Mutating a minibinder against a restriction endonuclease

The target is a restriction endonuclease from Bacteria candidate phyla.

Target sequence: MVTVSLFEQLAKDILDYYFKGLQVKDNIRPVWSQGLEIDRYYPQLGVAVEFQGPQHYKMISSMQTPEKFQNQLKYDSVKRSLAVKNGIFFFPLSIFDFSEVSHQRTAEKIRAYGMDFARKNKDEMLYNKLSRMLIGRYFDPQIFRRLDGIKNRHP

Starting binder sequence: MEELKRQVDELAKSLDPSNAGLYAALKVYYKTYHLVNAVEQALFFNRNDKKKAKKLKKKLKKAEKIHKKMKKVLYKIVKRYAKANQ

Structure prediction before any mutation:
């Protein structure tokens, strides 16, 4: 069983609102990642998402060995390289990508990558579905209040 | 980009192995990591404009060089930090 931060769960809730009906795989090690864990993967869109929350600084304070620390830094760089080599867009997202103002742009960017991926794979049904998808403003205001709380605790 | 390159160069000279130094280096490393991804996104959205795409490809190579240098700097700081805290 895999645990995720509060930021990651709230961000996933926002993405689920916009991309419902699409395949999604969380905390998965796809074949192309050579054993490295991806926070969220949309195989139909060719998009891999990494949620860059406050816990990225956790290893310094957790007394991990220098080797484990070096491996964590390697993970950050290697995941992007493996994704690019396999035609997968790697999308590192922070809390600033999920504000009330910015979350729609984030969804629009992901849609744009997914449309490009669908076109390259000649998946006309998916391409047309994505092109007609509305990135609306309606969303649960309690999620943005909770995200603002996290941002204020971890600037 | 030039501000971030300056920050990397300063850290490469100091190699401060204290807790504050390691934390500062980690912040700059992630800034360089996000710079690479931001330029890659810009290249994607401008890929059909040959002039902009050519400029962005050059910018991406520069961003990747800065990130690679900061990764090496961070490794040096981590090694010094580990030795100082044995």

All structures and binding effects described here are computed, not measured.

1. What does V36I do in the binder's second helix? Prediction: It is expected to make little difference, and the starting design remains the parent. Both valine and isoleucine rest against target Arg80, so the extra carbon finds no new partner.

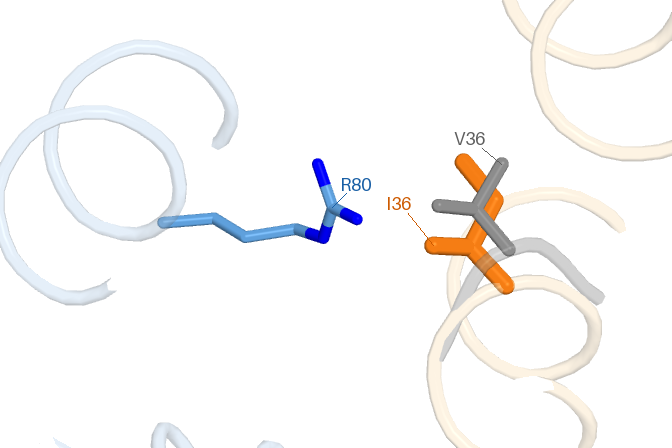
V36I beside target Arg80, with the old side chain gray, the new one orange and target residues blue. Each close-up shows one of several predicted models, with close polar atoms joined by dashes; some don't hold up in repeat predictions, and the text doesn't count them.

2. How does K27R/Y30H/Y75L, spanning helices 2 and 3, compare? Prediction: Binding is expected to stay about level, so the parent stands. The pose shifts, and Arg27, like the lysine, only grazes the target. His30 gives up tyrosine's contact with target His56 and hydrogen bond to Asp76, meeting Gln52 instead. Leu75 keeps target Gln70 and adds Phe69. Gains and losses may cancel.

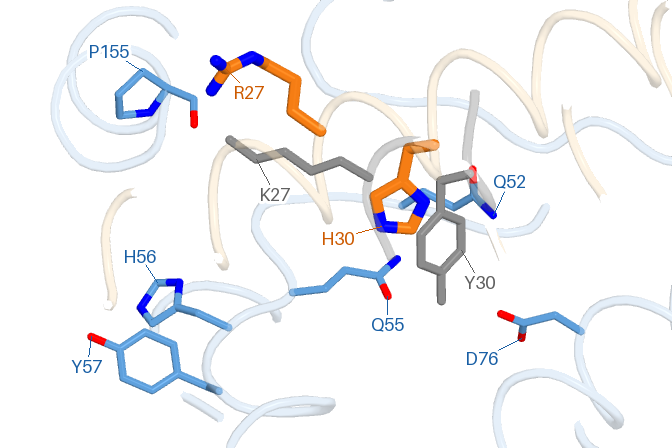
Y30H and K27R with target Gln52, His56, Tyr57, Asp76 and Pro155.

3. What follows from R47Q/K71H, in the loop after helix 2 and in helix 3? Prediction: The pair is expected to hurt and is dropped. The mutant cannot be placed reliably on the target. In the parent, Arg47 forms a salt bridge with target Asp116, while Lys71 only brushes target Ser77. Losing the charge pair is a plausible cause, though neither mutation is tested alone.

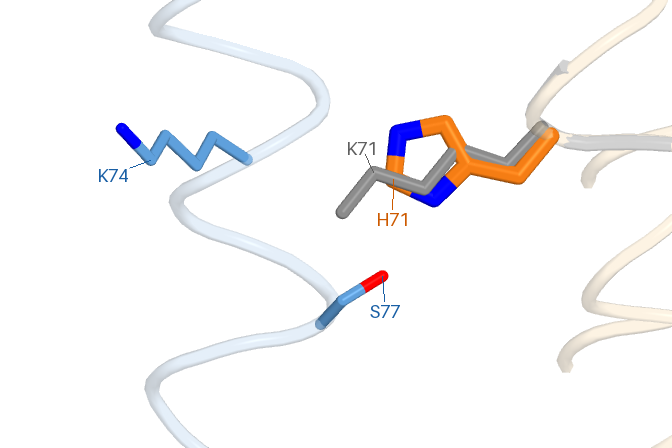
K71H near target Lys74 and Ser77, with the mutant laid onto the parent's pose.

4. What about E40W/L74W, which puts a tryptophan in each of helices 2 and 3? Prediction: This is expected to hurt, and the parent stays. The mutant's pose is uncertain, so any explanation rests on the old contacts. Tryptophan cannot replace Glu40's salt bridge to target Arg80, and may be too bulky where Leu74 meets target Leu73.

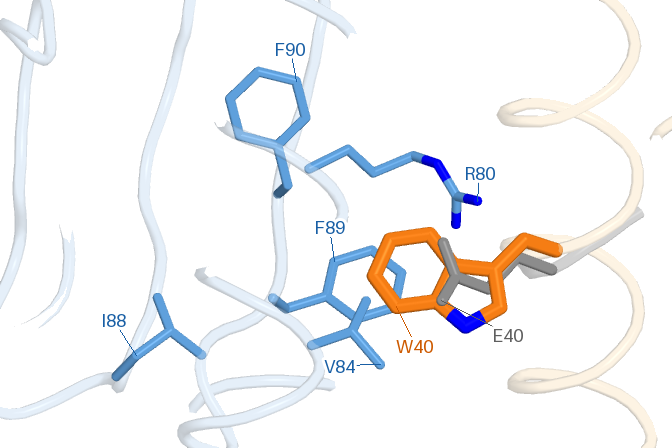
E40W among target Arg80, Val84, Ile88, Phe89 and Phe90.

5. How does Q41F/Y75L fare, across the same two helices? Prediction: It is expected to help and becomes the parent. Gln41 hydrogen-bonded to target Lys109; in a shifted pose, Phe41 lies against Lys109, Ala112 and Tyr113. Leu75 extends tyrosine's contact with target Gln70 to Phe69 and Leu73. Both sites seem to suit nonpolar side chains, but the credit cannot be divided.

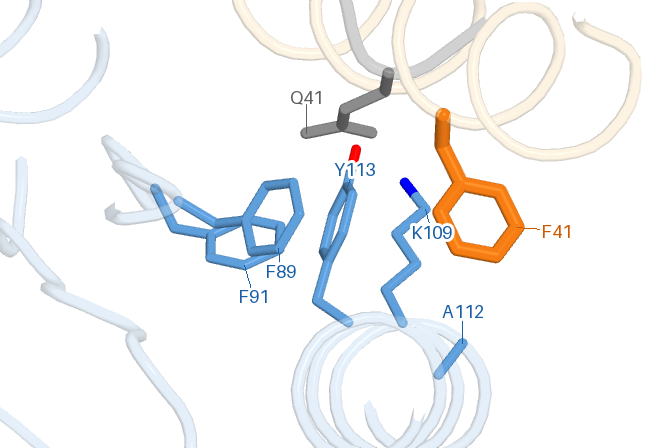
Q41F with target Phe89, Phe91, Lys109, Ala112 and Tyr113.

6. What is the effect of K71T in helix 3? Prediction: This mutation is expected to help and is carried forward. Lys71 leaned on target Leu73, which the shorter threonine hardly reaches, so local contact does not explain the gain. The binder may simply settle better: as the pose shifts, its Tyr33 meets target Arg80, its Asn37 hydrogen-bonds to the backbone of target Phe90, and its Phe41 reaches target Phe89.

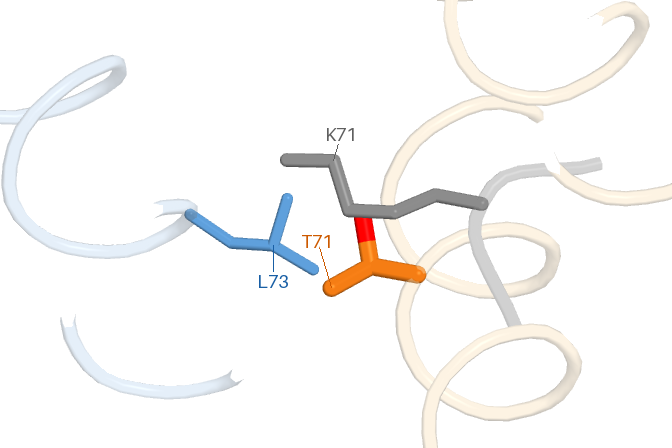
K71T beside target Leu73.

7. What does L26I/K76R do in helices 2 and 3? Prediction: It is expected to hurt, leaving the parent in place. Ile26 retains leucine's contacts with target Tyr57 and Ile60 but trades His56 for Phe69, and binder Phe41 loses target Phe91. Neither residue at binder position 76 engages the target steadily. Isoleucine's branching near the backbone may fit less well, though that mutation is not isolated.

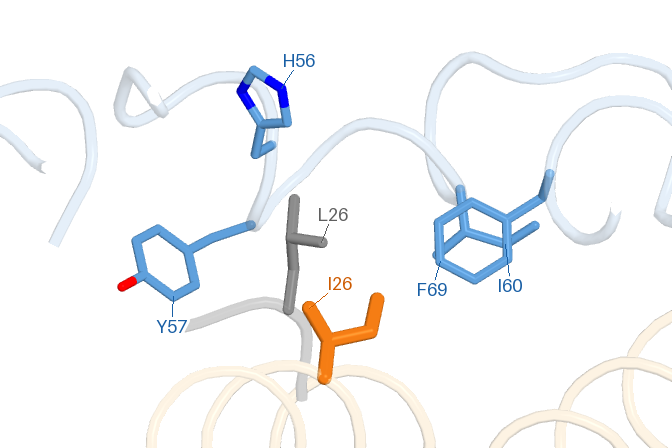
L26I with target His56, Tyr57, Ile60 and Phe69.

8. And V36E, in helix 2? Prediction: The mutation is expected to hurt and is not kept. Glutamate turns valine's faint contact with target Arg80 into a salt bridge. Despite some gains elsewhere, binder Phe41 loses target Phe91 and Lys109, and binder Phe45 loses target Ala112. The new charge pair apparently does not repay the disturbed packing.

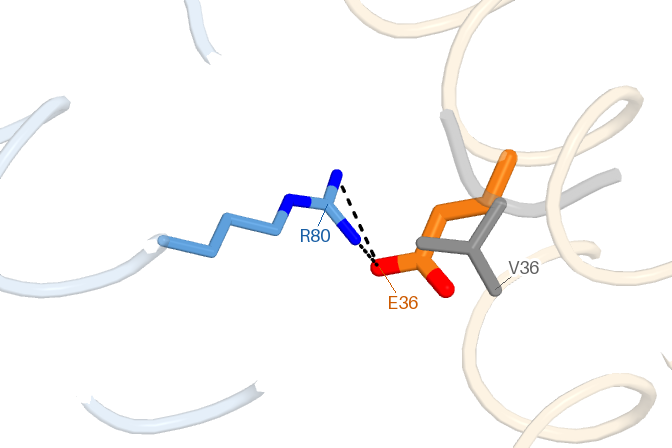
V36E beside target Arg80.

9. How does L74I in helix 3 compare with the parent? Prediction: It is expected to hurt badly and is discarded. Leu74 sits against target Phe69 and Leu73, whereas isoleucine only skims Leu73. The contacts with target Arg80, Phe90 and Phe89 gained in mutant 6 also vanish. The side chains are isomers, which suggests that shape matters here as well as hydrophobicity.

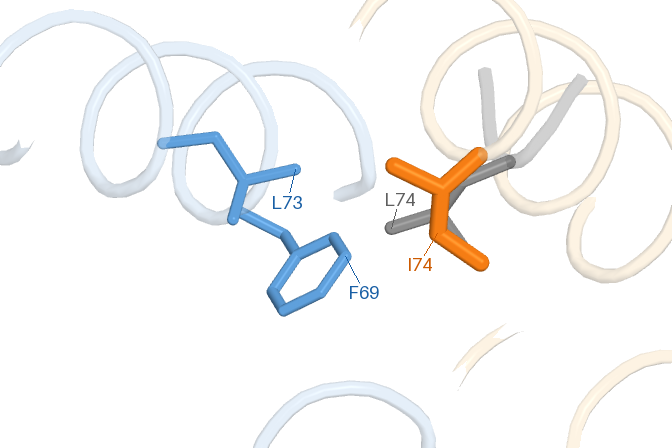
L74I with target Phe69 and Leu73.

10. What comes of L26K/F44L/F45L, all in helix 2? Prediction: Together they are expected to hurt, so the parent holds. Lys26 hydrogen-bonds to the backbone of target Tyr57 and reaches Phe69, but loses leucine's contacts with His56 and Ile60. Leu44 keeps target Tyr113 and Asp116 and adds Ala112, while Leu45 loses the ring's hold on all of them. Either the charge at binder position 26 or the lost ring at 45 could be responsible.

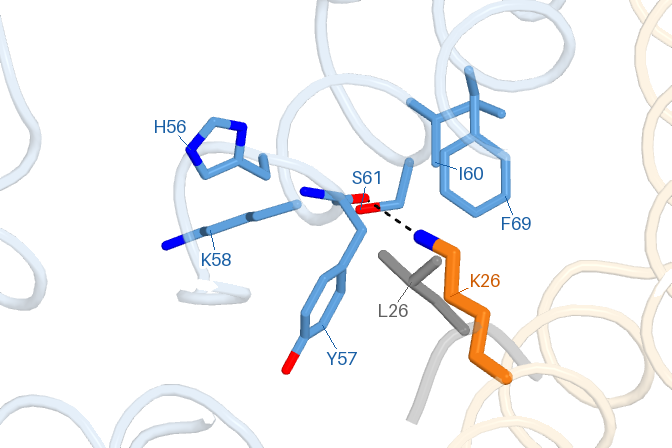
L26K with target His56, Tyr57, Lys58, Ile60, Ser61 and Phe69.

11. What happens with L26Y/Y33Q/N85R, in helix 2 and at the end of helix 3? Prediction: The combination is expected to help and becomes the parent. Tyr26 keeps target His56 and Tyr57 and swaps Ile60 for Phe69, placing a ring among aromatic neighbors. Gln33 retains target Pro92 and hydrogen-bonds to Gln52, giving up tyrosine's contact with Arg80 and bond to the Asp76 backbone. Arg85 bonds to the backbone of target Ser61, where asparagine had no lasting partner. Any of the three could contribute.

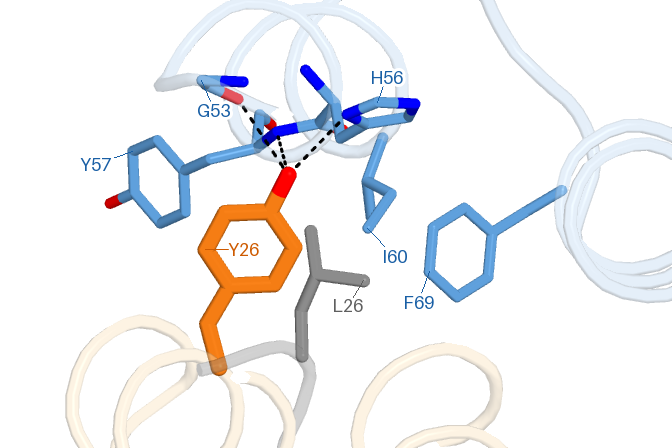
L26Y with target Gly53, His56, Tyr57, Ile60 and Phe69.

12. How does N37D/F41Q/R85N fare, in helices 2 and 3? Prediction: It is expected to hurt greatly and is set aside. No dependable pose emerges. The mutant removes the Phe41 ring from target Phe89, Phe91 and Lys109, and withdraws Arg85 from target Ser61. It also replaces Asn37, whose amide can donate a hydrogen bond to the target's Phe90 backbone, with an aspartate that normally cannot. These losses may compound.

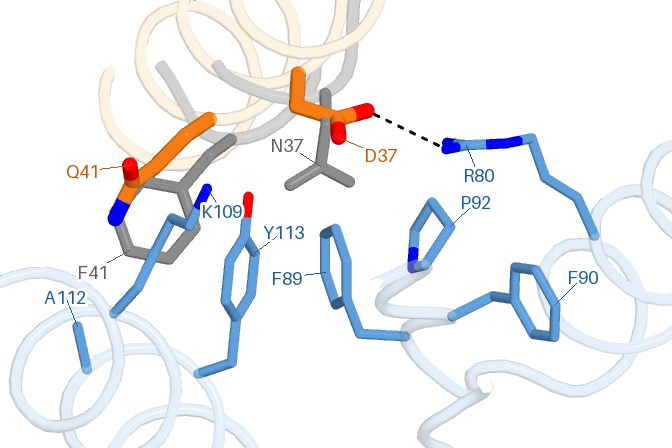
F41Q and N37D near target Arg80, Phe89, Phe90, Pro92, Lys109 and Tyr113.

13. What does F41V/L74W do across helices 2 and 3? Prediction: This pair is expected to hurt severely, and the parent is unchanged. Val41 keeps target Phe89 but loses Phe91 and Lys109. Trp74 leaves leucine's partner, target Phe69, for His56 and Leu73. The pose shifts, and binder Tyr30 loses its hydrogen bonds to the backbone of target Gln52 and Gly53. One side chain may be too small and the other too large.

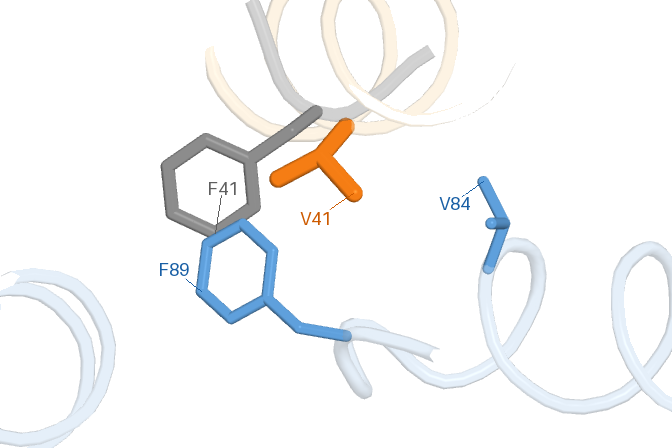
F41V near target Val84 and Phe89, with the parent laid onto the new pose.

14. What about Y23F/R47Q/L75K, in helix 2, the loop and helix 3? Prediction: The mutant is expected to hurt considerably and is not carried forward. Without its hydroxyl, binder residue 23 leaves target Tyr57, His154 and Pro155 for Phe96. Gln47 loses the salt bridge to target Asp116. Lys75 keeps target Gln70 but loses Phe69, a more natural partner for leucine. The blame cannot be assigned to one site.

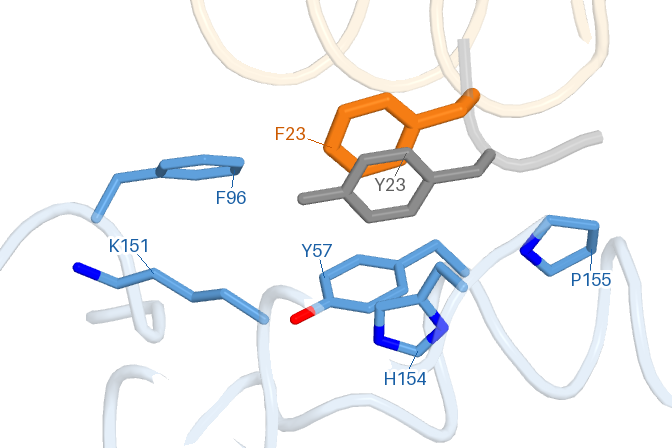
Y23F with target Tyr57, Phe96, Lys151, His154 and Pro155.

15. What follows from F45V/R47Q, in helix 2 and the adjoining loop? Prediction: These mutations are expected to hurt, so the parent stays. Phe45 covered target Ala112, Tyr113 and Asp116, and Arg47 paired with Asp116; neither replacement makes steady contact. Removing arginine also removes a like charge near target Arg119 and Lys120, but any relief seems too small to compensate.

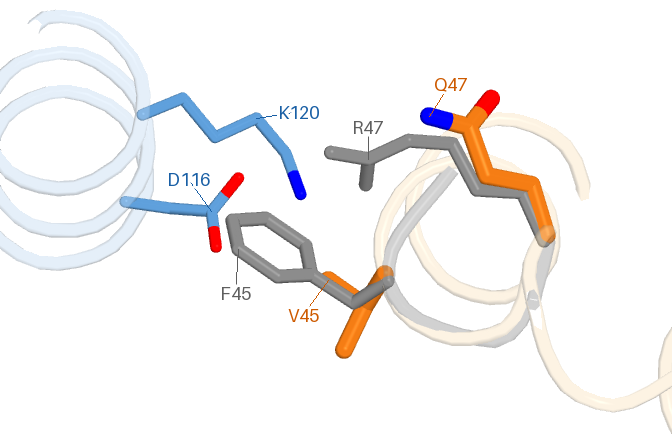
F45V/R47Q near target Asp116 and Lys120, with the parent laid onto the new pose.

16. How does A38D/A42D in helix 2 compare? Prediction: It is expected to help, and both mutations are kept. Ala38 scarcely reached target Lys109, whereas Asp38 forms a salt bridge with it. Binder position 42 has no stable partner before or after. Elsewhere, binder Tyr23 bonds to the backbone of target Lys151 and binder Tyr81 meets target Ser61, while the Gln33 hydrogen bond and Phe41's contact with target Phe91 lapse. The salt bridge is a likely contributor, but is not tested alone.

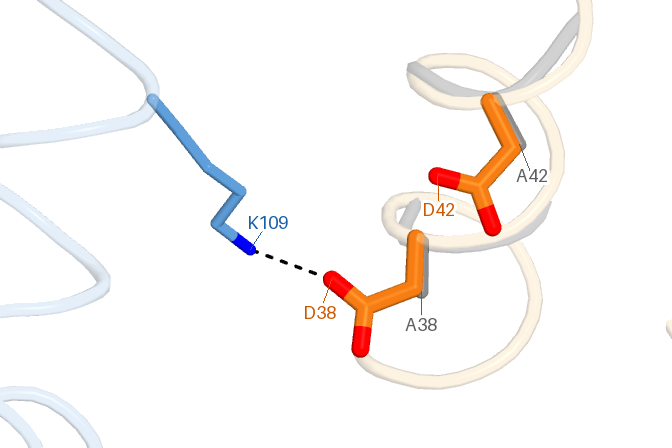
A38D/A42D near target Lys109.

Mutant 16 is the best design overall. It carries L26Y/Y33Q/A38D/Q41F/A42D/K71T/Y75L/N85R and is predicted to bind far better than the start, with a confidently modelled interface.

Final binder sequence: MEELKRQVDELAKSLDPSNAGLYAAYKVYYKTQHLVNDVEFDLFFNRNDKKKAKKLKKKLKKAEKIHKKMTKVLLKIVKRYAKARQ

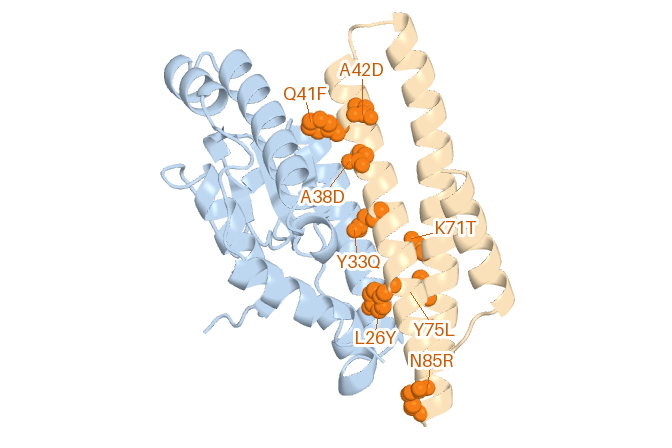
The final complex, with the target pale blue, the binder pale orange and side chains that differ from the start as orange spheres.

Against this target, the predictions favor aromatic side chains along binder helix 2: tyrosines at 23, 26 and 30 around target His56 and Tyr57, and phenylalanines at 41, 44 and 45 spanning target Phe89, Lys109, Ala112 and Tyr113. In helix 3 they favor leucines at 74 and 75 against target Phe69, and a short threonine at 71. The preferred polar contacts are binder Asn37 to the target's Phe90 backbone, and salt bridges from binder Asp38 to target Lys109, Glu40 and Glu64 to target Arg80, and Arg47 to target Asp116.

The predictions argue most directly against isoleucine at binder position 74 and glutamate at 36. On evidence from combined mutations, they also disfavor tryptophan at 40 or 74, lysine at 26 or 75, smaller side chains at 41 or 45, and glutamine at 47.